# Reshaping a minibinder against an Lrp/AsnC family regulator

The surface covered by this binder belongs to an Lrp/AsnC family transcriptional regulator from Bacillota. It combines a helix bearing hydrophobic and polar side chains, neighboring strands, and loops with exposed backbone. The binder, a 70-residue helical protein, lay across it mainly through its first two helices and the loop between them.

Target sequence: MNKEFQMKLLSLIERDSKLSEAELAQMLACDTASVHAALTELENDQVICGYHTLINWDKVDPDSVTALVELRVTPQGGDGYNKIAEVIYQYPEVESLYLMSGAYDFLVMLREKNLKAISMFVSEKLAALDEVQSTTTYFTLIKYKEQGFPYMAPKKDRRMVVTP

Starting binder sequence: SNEEIGVLLNRVMTFMAENGFDSPDSERLKDVGDQILKAVKDGDPARVEALMAQLRDLLDKYEPEARARQ

Predicted structure:
């Protein structure tokens, strides 16, 4: 697959995964069969890892709580960071997990139904791990943008409306 | 302040972990903490300040009482 074509295709679907294969073919100036084959290859190769709907949960369940947890760990053996990550990312409460360069080793993003649930997860699932030396919890007060999408839609320029 | 919100909520987390997540005092503290986070989302700074004062008073009362029971 041509790299320039791949980059354009991925950039389009990253912004709007509901674009049809026919719409993508038109935008990329190719036939639909080529788009279908490219998407299939990218999915099979895990270049496209999955499809996800970004939901503004504050509008649906405003009682829910999001937190960022910094973990400092002591890895065991040569693959120790990956082994720790493999335990943590399997928890469905974990929305994001990153190995970090800096004063702490992992950044964990959690969403739970309330403050108690955050506290229980940190205490019982993260701090309880033998490899975890310390945790520091920061509560997300307001979420503005995630994965390239603003939670507050950019204003459309309504001043350009033409009327007689 | 946003920093003070973080300090108070982490005091609540520590209290619940040390004294039981389902204790009456822990449930009272977490309820006020949840209300603070909601009031921030609602953009109600006067309610945030009132709830923070309430939470601080509760923590100042409950933390020594829990230590005395240990």
């Amino acid at each position: 697959m041509n790299k320039e074509f791949q980059m354009k295709l991925l950039s389009l679907i990253e912004r709007d995964s509901k674009l049809s294969e026919a719409e993508l073919a038109q935008m990329l100036a190719c036939d639909t069969a080529s788009v279908h084959a490219a998407l299939t290859e990218l999915e099979n190769d895990q270049v496209i890892c999955g499809y996800h709907t970004l939901i503004n949960w504050d509008k649906v369940d405003p009682d829910s709580v999001t937190a960022l947890v910094e973990l400092r760990v002591t890895p065991q053996g040569g693959d120790g960071y990956n082994k720790i990550a493999e335990v943590i990312y399997q928890y469905p409460e974990v929305e994001s997990l990153y190995l970090m360069s800096g004063a702490y080793d992992f950044l964990v993003m959690l969403r739970e139904k309330n403050l108690k649930a955050i506290s229980m997860f940190v205490s019982e699932k993260l701090a309880a791990l033998d490899e975890v030396q310390s945790t520091t919890t920061y509560f997300t007060l307001i979420k503005y943008k995630e994965q390239g999408f603003p939670y507050m839609a950019p204003k459309k320029d309504r001043r350009m409306v033409v009327t007689p | 302040s946003n920093e003070e919100i973080g300090v108070l909520l982490n005091r609540v987390m520590t209290f619940m972990a040390e004294n039981g997540f389902d204790s009456p005092d822990s449930e009272r503290l977490k309820d006020v903490g949840d209300q603070i986070l909601k009031a921030v989302k609602d953009g109600d700074p006067a309610r945030v300040e009132a709830l923070m004062a309430q939470l601080r008073d509760l923590l100042d009362k409950y933390e020594p009482e829990a230590r005395a029971r240990q």

All structures and outcomes here came from computational prediction, and none was measured in an assay. Each step applied substitutions to the best binder so far, called the working design, and was compared with it.

## 1. V12T

For V12T, predicted binding to the target held about steady. V12, in the binder's first helix, had rested against target L115, whereas the similarly shaped but more polar threonine only grazed it. That hydrophobic contact apparently mattered little, and the working design was unchanged.

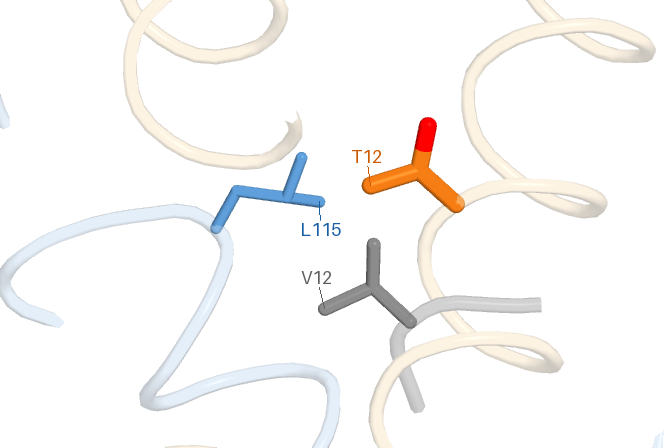
V12T is shown beside target L115, with the old side chain in gray, the new one in orange and target residues in blue. Here and below, any dashes link polar atoms that lie close in one sampled model; only those that persist from model to model count as bonds in the text.

## 2. A17Y/G33M/K41Y

According to the prediction, A17Y/G33M/K41Y bound far worse than the working design. Binder A17 and G33 had only brushed target S123 and L115, respectively. K41, in the second helix, had formed a salt bridge with target D58 and hydrogen bonds to the backbone of P62 and S64.

The variant could not be placed confidently on the target. Crowding at the two small positions or loss of the lysine's charge could have been responsible, and all three substitutions were dropped.

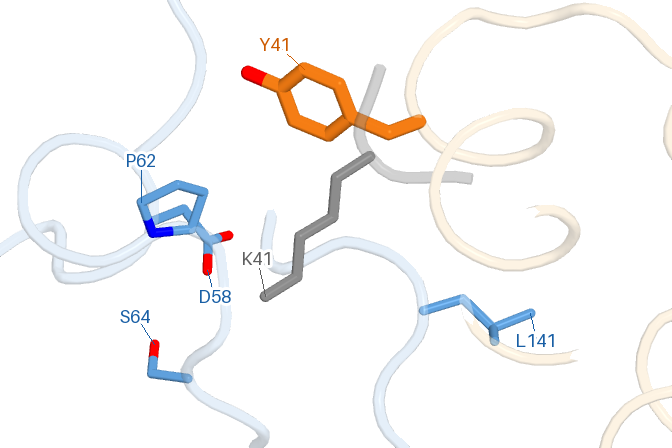
K41Y is shown with target D58, P62, S64 and L141.

## 3. F21P

Benchmarked against the working design, F21P ranked lower for predicted binding. From the binder's loop, F21 had lain against K116, S119 and M120 on the target helix. Proline offers much less surface and constrains the backbone, either of which might explain why no reliable complex emerged. F21 stayed.

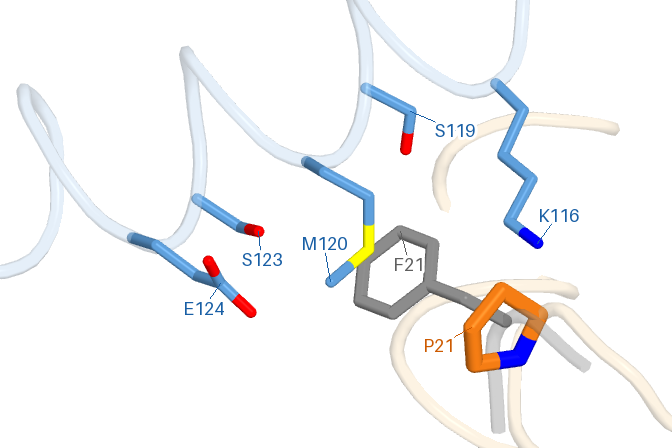
F21P is shown with target K116, S119, M120, S123 and E124.

## 4. N2L/A17Q/D34W

N2L/A17Q/D34W probably left the binder holding the target less tightly, by the model's estimate. Binder N2 had touched target L141, and A17 had sat at the margin near S123. D34, in the second helix, had met target N114 and hydrogen-bonded to the backbone of L115.

Tryptophan cannot accept a hydrogen bond as aspartate does, but with three changes and an uncertain pose, the cause remained open. The set was discarded.

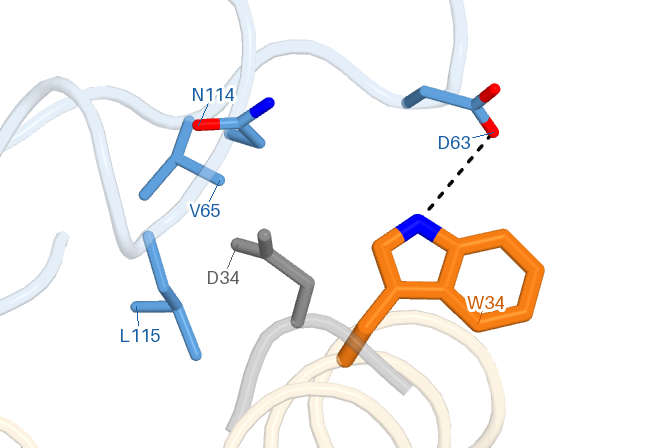
D34W is shown with target D63, V65, N114 and L115.

## 5. K30M/G33W/D34F

For K30M/G33W/D34F, predicted binding was lower. These second-helix positions all faced the start of the target helix, with K30 against target K116, G33 near L115 and D34 bonded to the L115 backbone. Two adjacent aromatic rings may have crowded the site while removing that bond. No trustworthy arrangement was available to check this, and none of the three was kept.

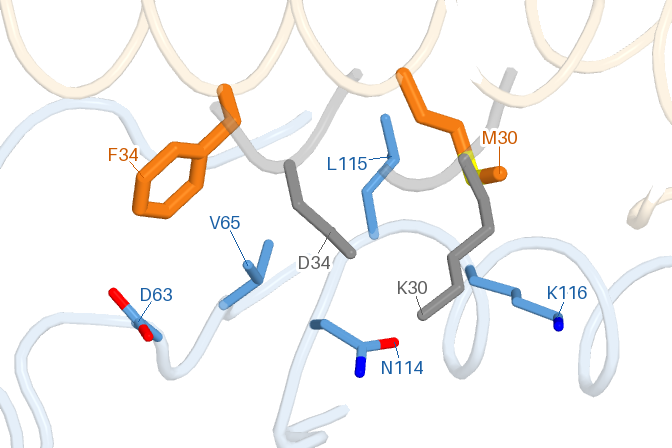
D34F and K30M are shown with target D63, V65, N114, L115 and K116.

## 6. N10K

The prediction had N10K binding worse than the working design, with no dependable pose. N10, in the binder's first helix, had hydrogen-bonded to the backbone of T137 on a target strand. A short amide can both donate and accept such bonds, while lysine is longer and only donates, so the fit was plausibly lost. N10 was retained.

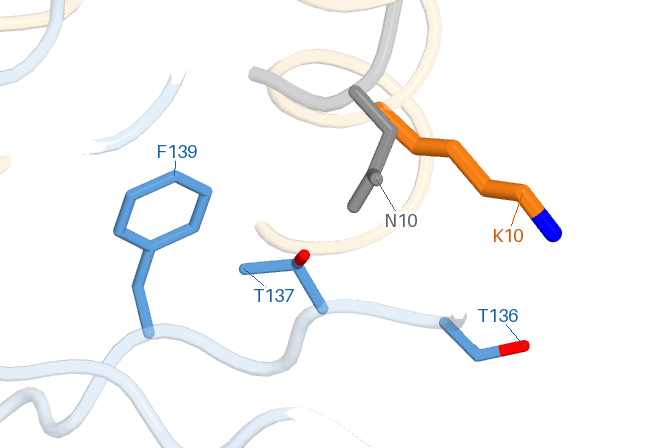
N10K is shown with target T136, T137 and F139.

## 7. K41L

Set against the working design, K41L ranked lower for predicted binding, and its placement was uncertain. A leucine side chain can neither pair with target D58 nor donate hydrogen bonds to the backbone of P62 and S64, as the lysine had. This single substitution suggested that the target loop favored a long, positively charged donor, and K41 stayed.

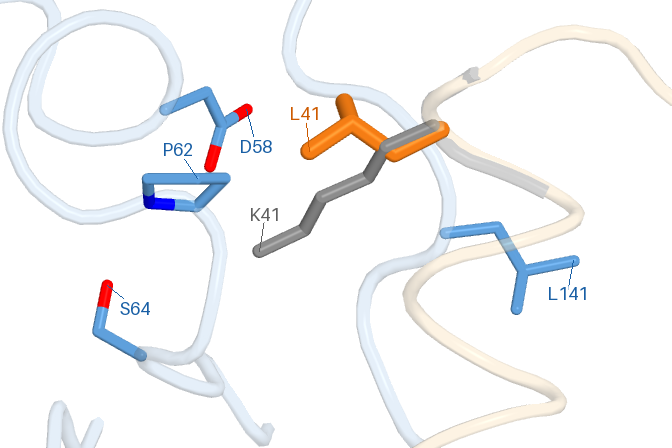
K41L is shown with target D58, P62, S64 and L141.

## 8. E27D

E27D probably left the modelled binding about as tight as before. E27, in the binder's second helix, had only just reached target K116, and the shorter aspartate made no consistent contact. Binder V12 also slipped off target L115. Both contacts seemed dispensable here, and the working design kept E27.

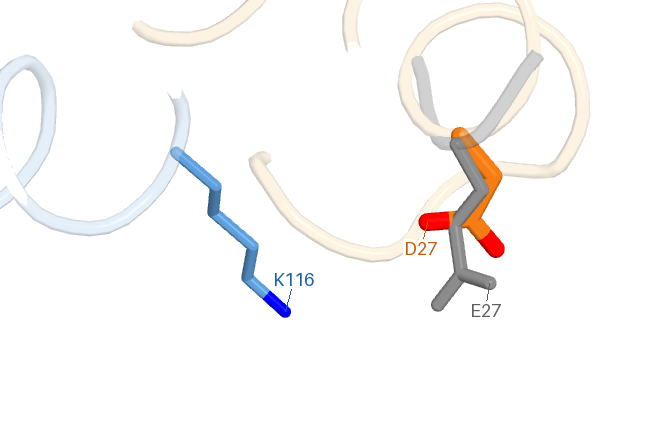
E27D is shown with target K116.

## 9. D34V

For D34V, computed binding fell, and the complex could not be modelled with confidence. This time the aspartate was replaced alone. A carboxylate suits the exposed backbone NH groups at the start of a helix, where target L115 sits. Valine cannot accept their hydrogen bonds, which may explain the loss and would fit the earlier aromatic replacements too. D34 remained.

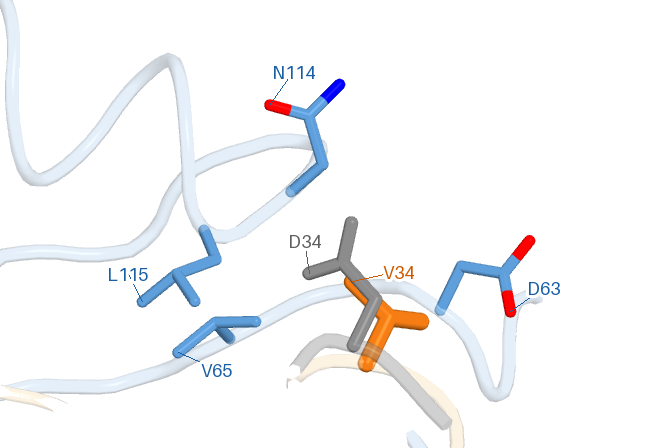
D34V is shown with target D63, V65, N114 and L115.

## 10. K30F

According to the prediction, K30F bound far better than the working design. The binder's lysine had lain against target K116, bringing like charges together. Phenylalanine spread over target L115, K116 and S119, presumably relieving repulsion while burying leucine and the aliphatic stem of K116.

Nearby, binder F21 gained contact with target S123 and D34 packed against L115, while V12 lost its hold on L115. The K30F variant became the working design.

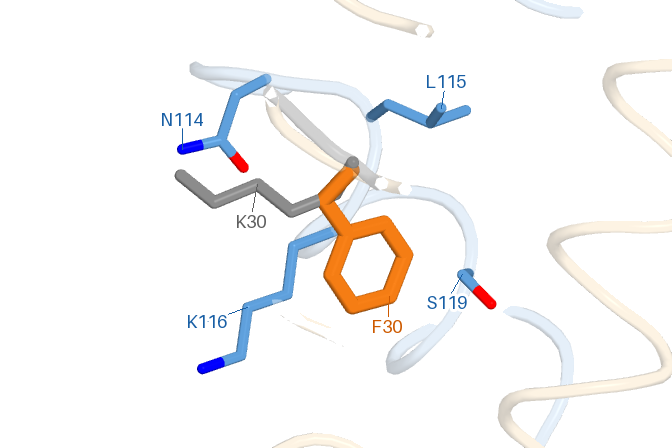
K30F is shown with target N114, L115, K116 and S119.

## 11. F21M/D34F/L37W

Benchmarked against the new working design, F21M/D34F/L37W ranked far lower for predicted binding. Binder F21 had covered target S119, M120 and S123, D34 had bonded to the L115 backbone, and L37 had nestled against V65 and F139. The substitutions removed a ring, removed a hydrogen-bond acceptor and enlarged a packed side chain. Without a credible pose their effects could not be separated, and all were rejected.

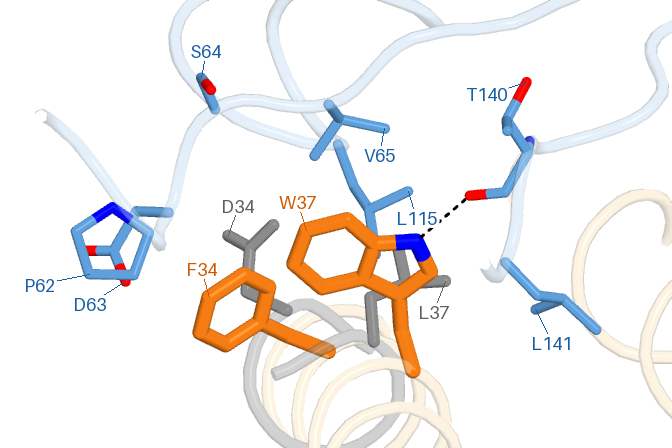
L37W and D34F are shown with target P62, D63, S64, V65, L115, T140 and L141.

## 12. V12T

V12T, now alongside F30, probably left predicted binding much as it was. The binder's valine by then only skimmed target L115, and threonine had no lasting contact. As in step 1, the position looked peripheral, and V12 stayed.

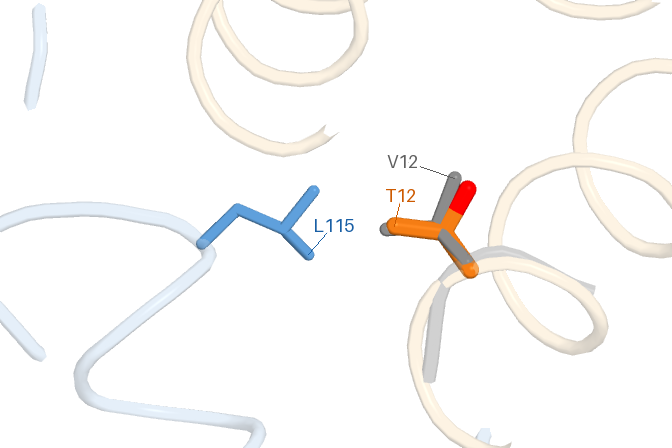
V12T is shown with target L115.

## 13. F30E/L37Y/P45F

For F30E/L37Y/P45F, predicted binding was lower. Glutamate at binder position 30 touched only target K116, giving up L115 and S119. Y37 kept target V65, exchanged F139 for L141, and hydrogen-bonded to the backbone of T66 and T140. Position 45, in the third helix, had no regular target contact either way.

Elsewhere, binder V12 and M13 gained hydrophobic contacts, but I5 left target L141, F21 left S123, and E27 lost a salt bridge it had been making with K116. The new bonds apparently did not offset the losses, though no one substitution could be blamed. The set was dropped.

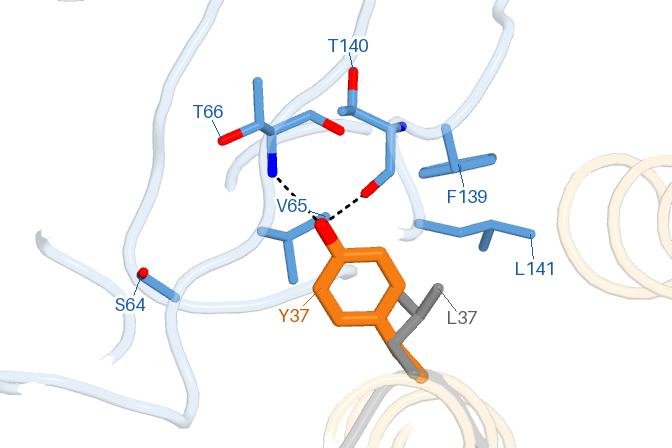
L37Y is shown with target S64, V65, T66, F139, T140 and L141.

## 14. L9I/D22K/K38P

The model predicted that L9I/D22K/K38P bound far worse than the working design, and gave no reliable placement. Binder L9 had leaned on target F139, D22 had formed a salt bridge with K116, and K38 had touched P62. Charge reversal beside K116 and a proline within the second helix were both plausible causes, as was altered branching at position 9. None was carried forward.

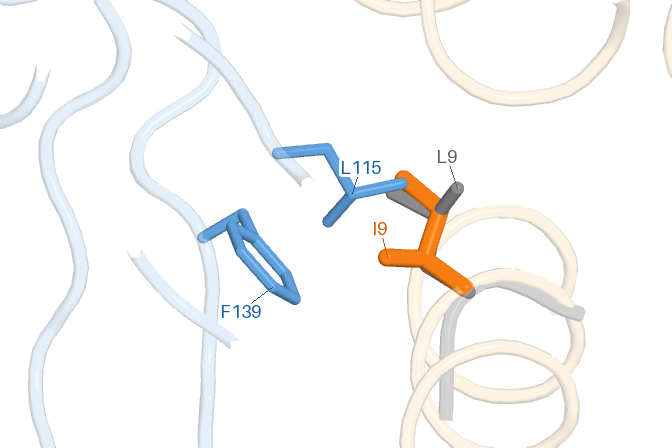
L9I is shown with target L115 and F139.

## 15. I5L/L9M/L37A

Compared with the working design, I5L/L9M/L37A ranked far lower for predicted binding. Binder I5 had contacted target L141, L9 had met F139, and L37 had bridged V65 and F139. All stayed nonpolar, yet no convincing complex formed in the model. Shape therefore seemed to matter on this patch, perhaps because alanine left a cavity, although that change was not isolated. The working design stood.

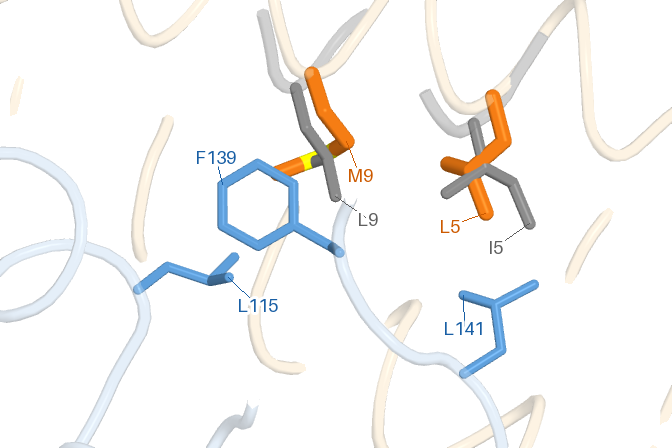
L9M and I5L are shown with target L115, F139 and L141.

## 16. M16G/K41R/P64A

M16G/K41R/P64A probably left the binder gripping the target far more tightly, according to the model. Binder M16 had by then only brushed target S119, and glycine made no steady contact. R41 kept the hydrogen bond to the target P62 backbone but lost the lysine's interactions with D58 and S64. Binder position 64, in the third helix, stayed clear of the target, and K38 lost contact with P62.

These contacts did not explain the gain. Replacing a helical proline might have steadied the fold, but no substitution was tested alone. All three entered the working design.

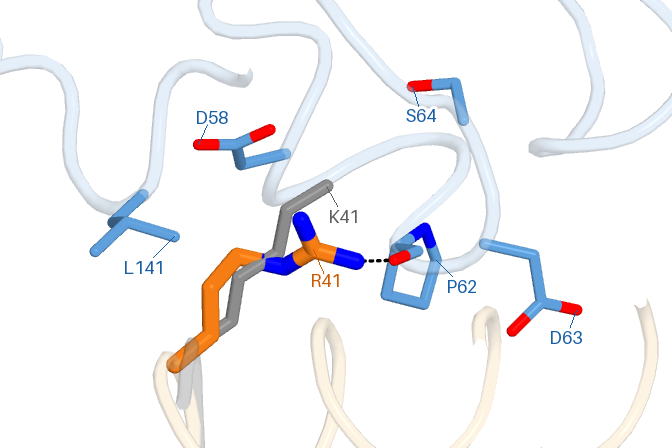
K41R is shown with target D58, P62, D63, S64 and L141.

## 17. E27Q/F30G/R41K

For E27Q/F30G/R41K, predicted binding was far lower. Binder Q27 only grazed target K116, where glutamate had made a salt bridge. G30 scarcely reached target L115, leaving the ring's former site largely uncovered, and D34 lost its packing there.

Binder K41 recovered its bonds to target D58, P62 and S64, while V12 and K38 regained contacts, but these did not compensate. Loss of the ring was a likely contributor, given step 10, though it was not isolated here. The variant was discarded.

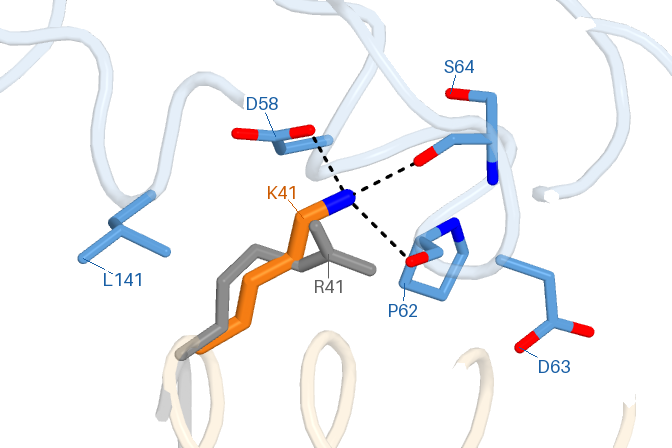
R41K is shown with target D58, P62, D63, S64 and L141.

## The resulting design and what the target favors

The best design came from step 16 and carried M16G/K30F/K41R/P64A. It ranked far above the start for predicted binding, with a confidently modelled interface.

Final binder sequence: SNEEIGVLLNRVMTFGAENGFDSPDSERLFDVGDQILKAVRDGDPARVEALMAQLRDLLDKYEAEARARQ

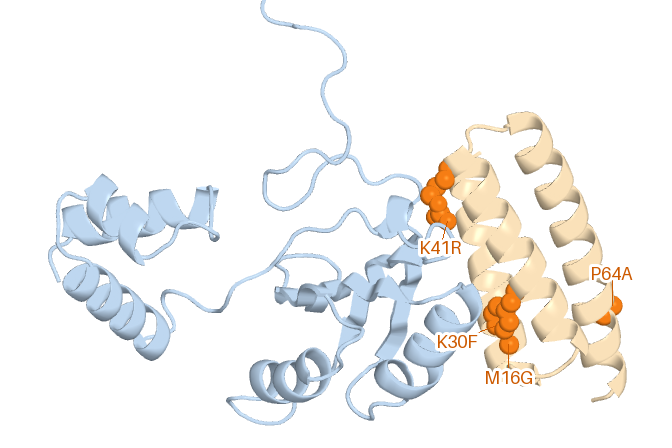
The whole final complex is shown with the target in pale blue, the binder in pale orange and side chains that differ from the start as orange spheres.

The predictions favored aromatic cover on the target helix, with binder F30 over L115, K116 and S119, and F21 over S119, M120 and S123. Binder D22 and E27 supplied negative charge beside target K116. Well-fitted nonpolar side chains covered the rest: binder L9, M13 and L37 around target F139, and V40 against L141.

The predictions also favored polar partners for exposed target backbone: asparagine at binder position 10 for T137, aspartate at 34 for L115, and arginine or lysine at 41 for P62. Binder positions 12 and 27 tolerated conservative changes.

On this computed evidence, the things to avoid are hydrophobic replacements at binder positions 34 and 41, lysine at 10 and proline at 21. More tentatively, the predictions argued against positive charge facing target K116, added bulk at binder position 33 and large size changes at 37.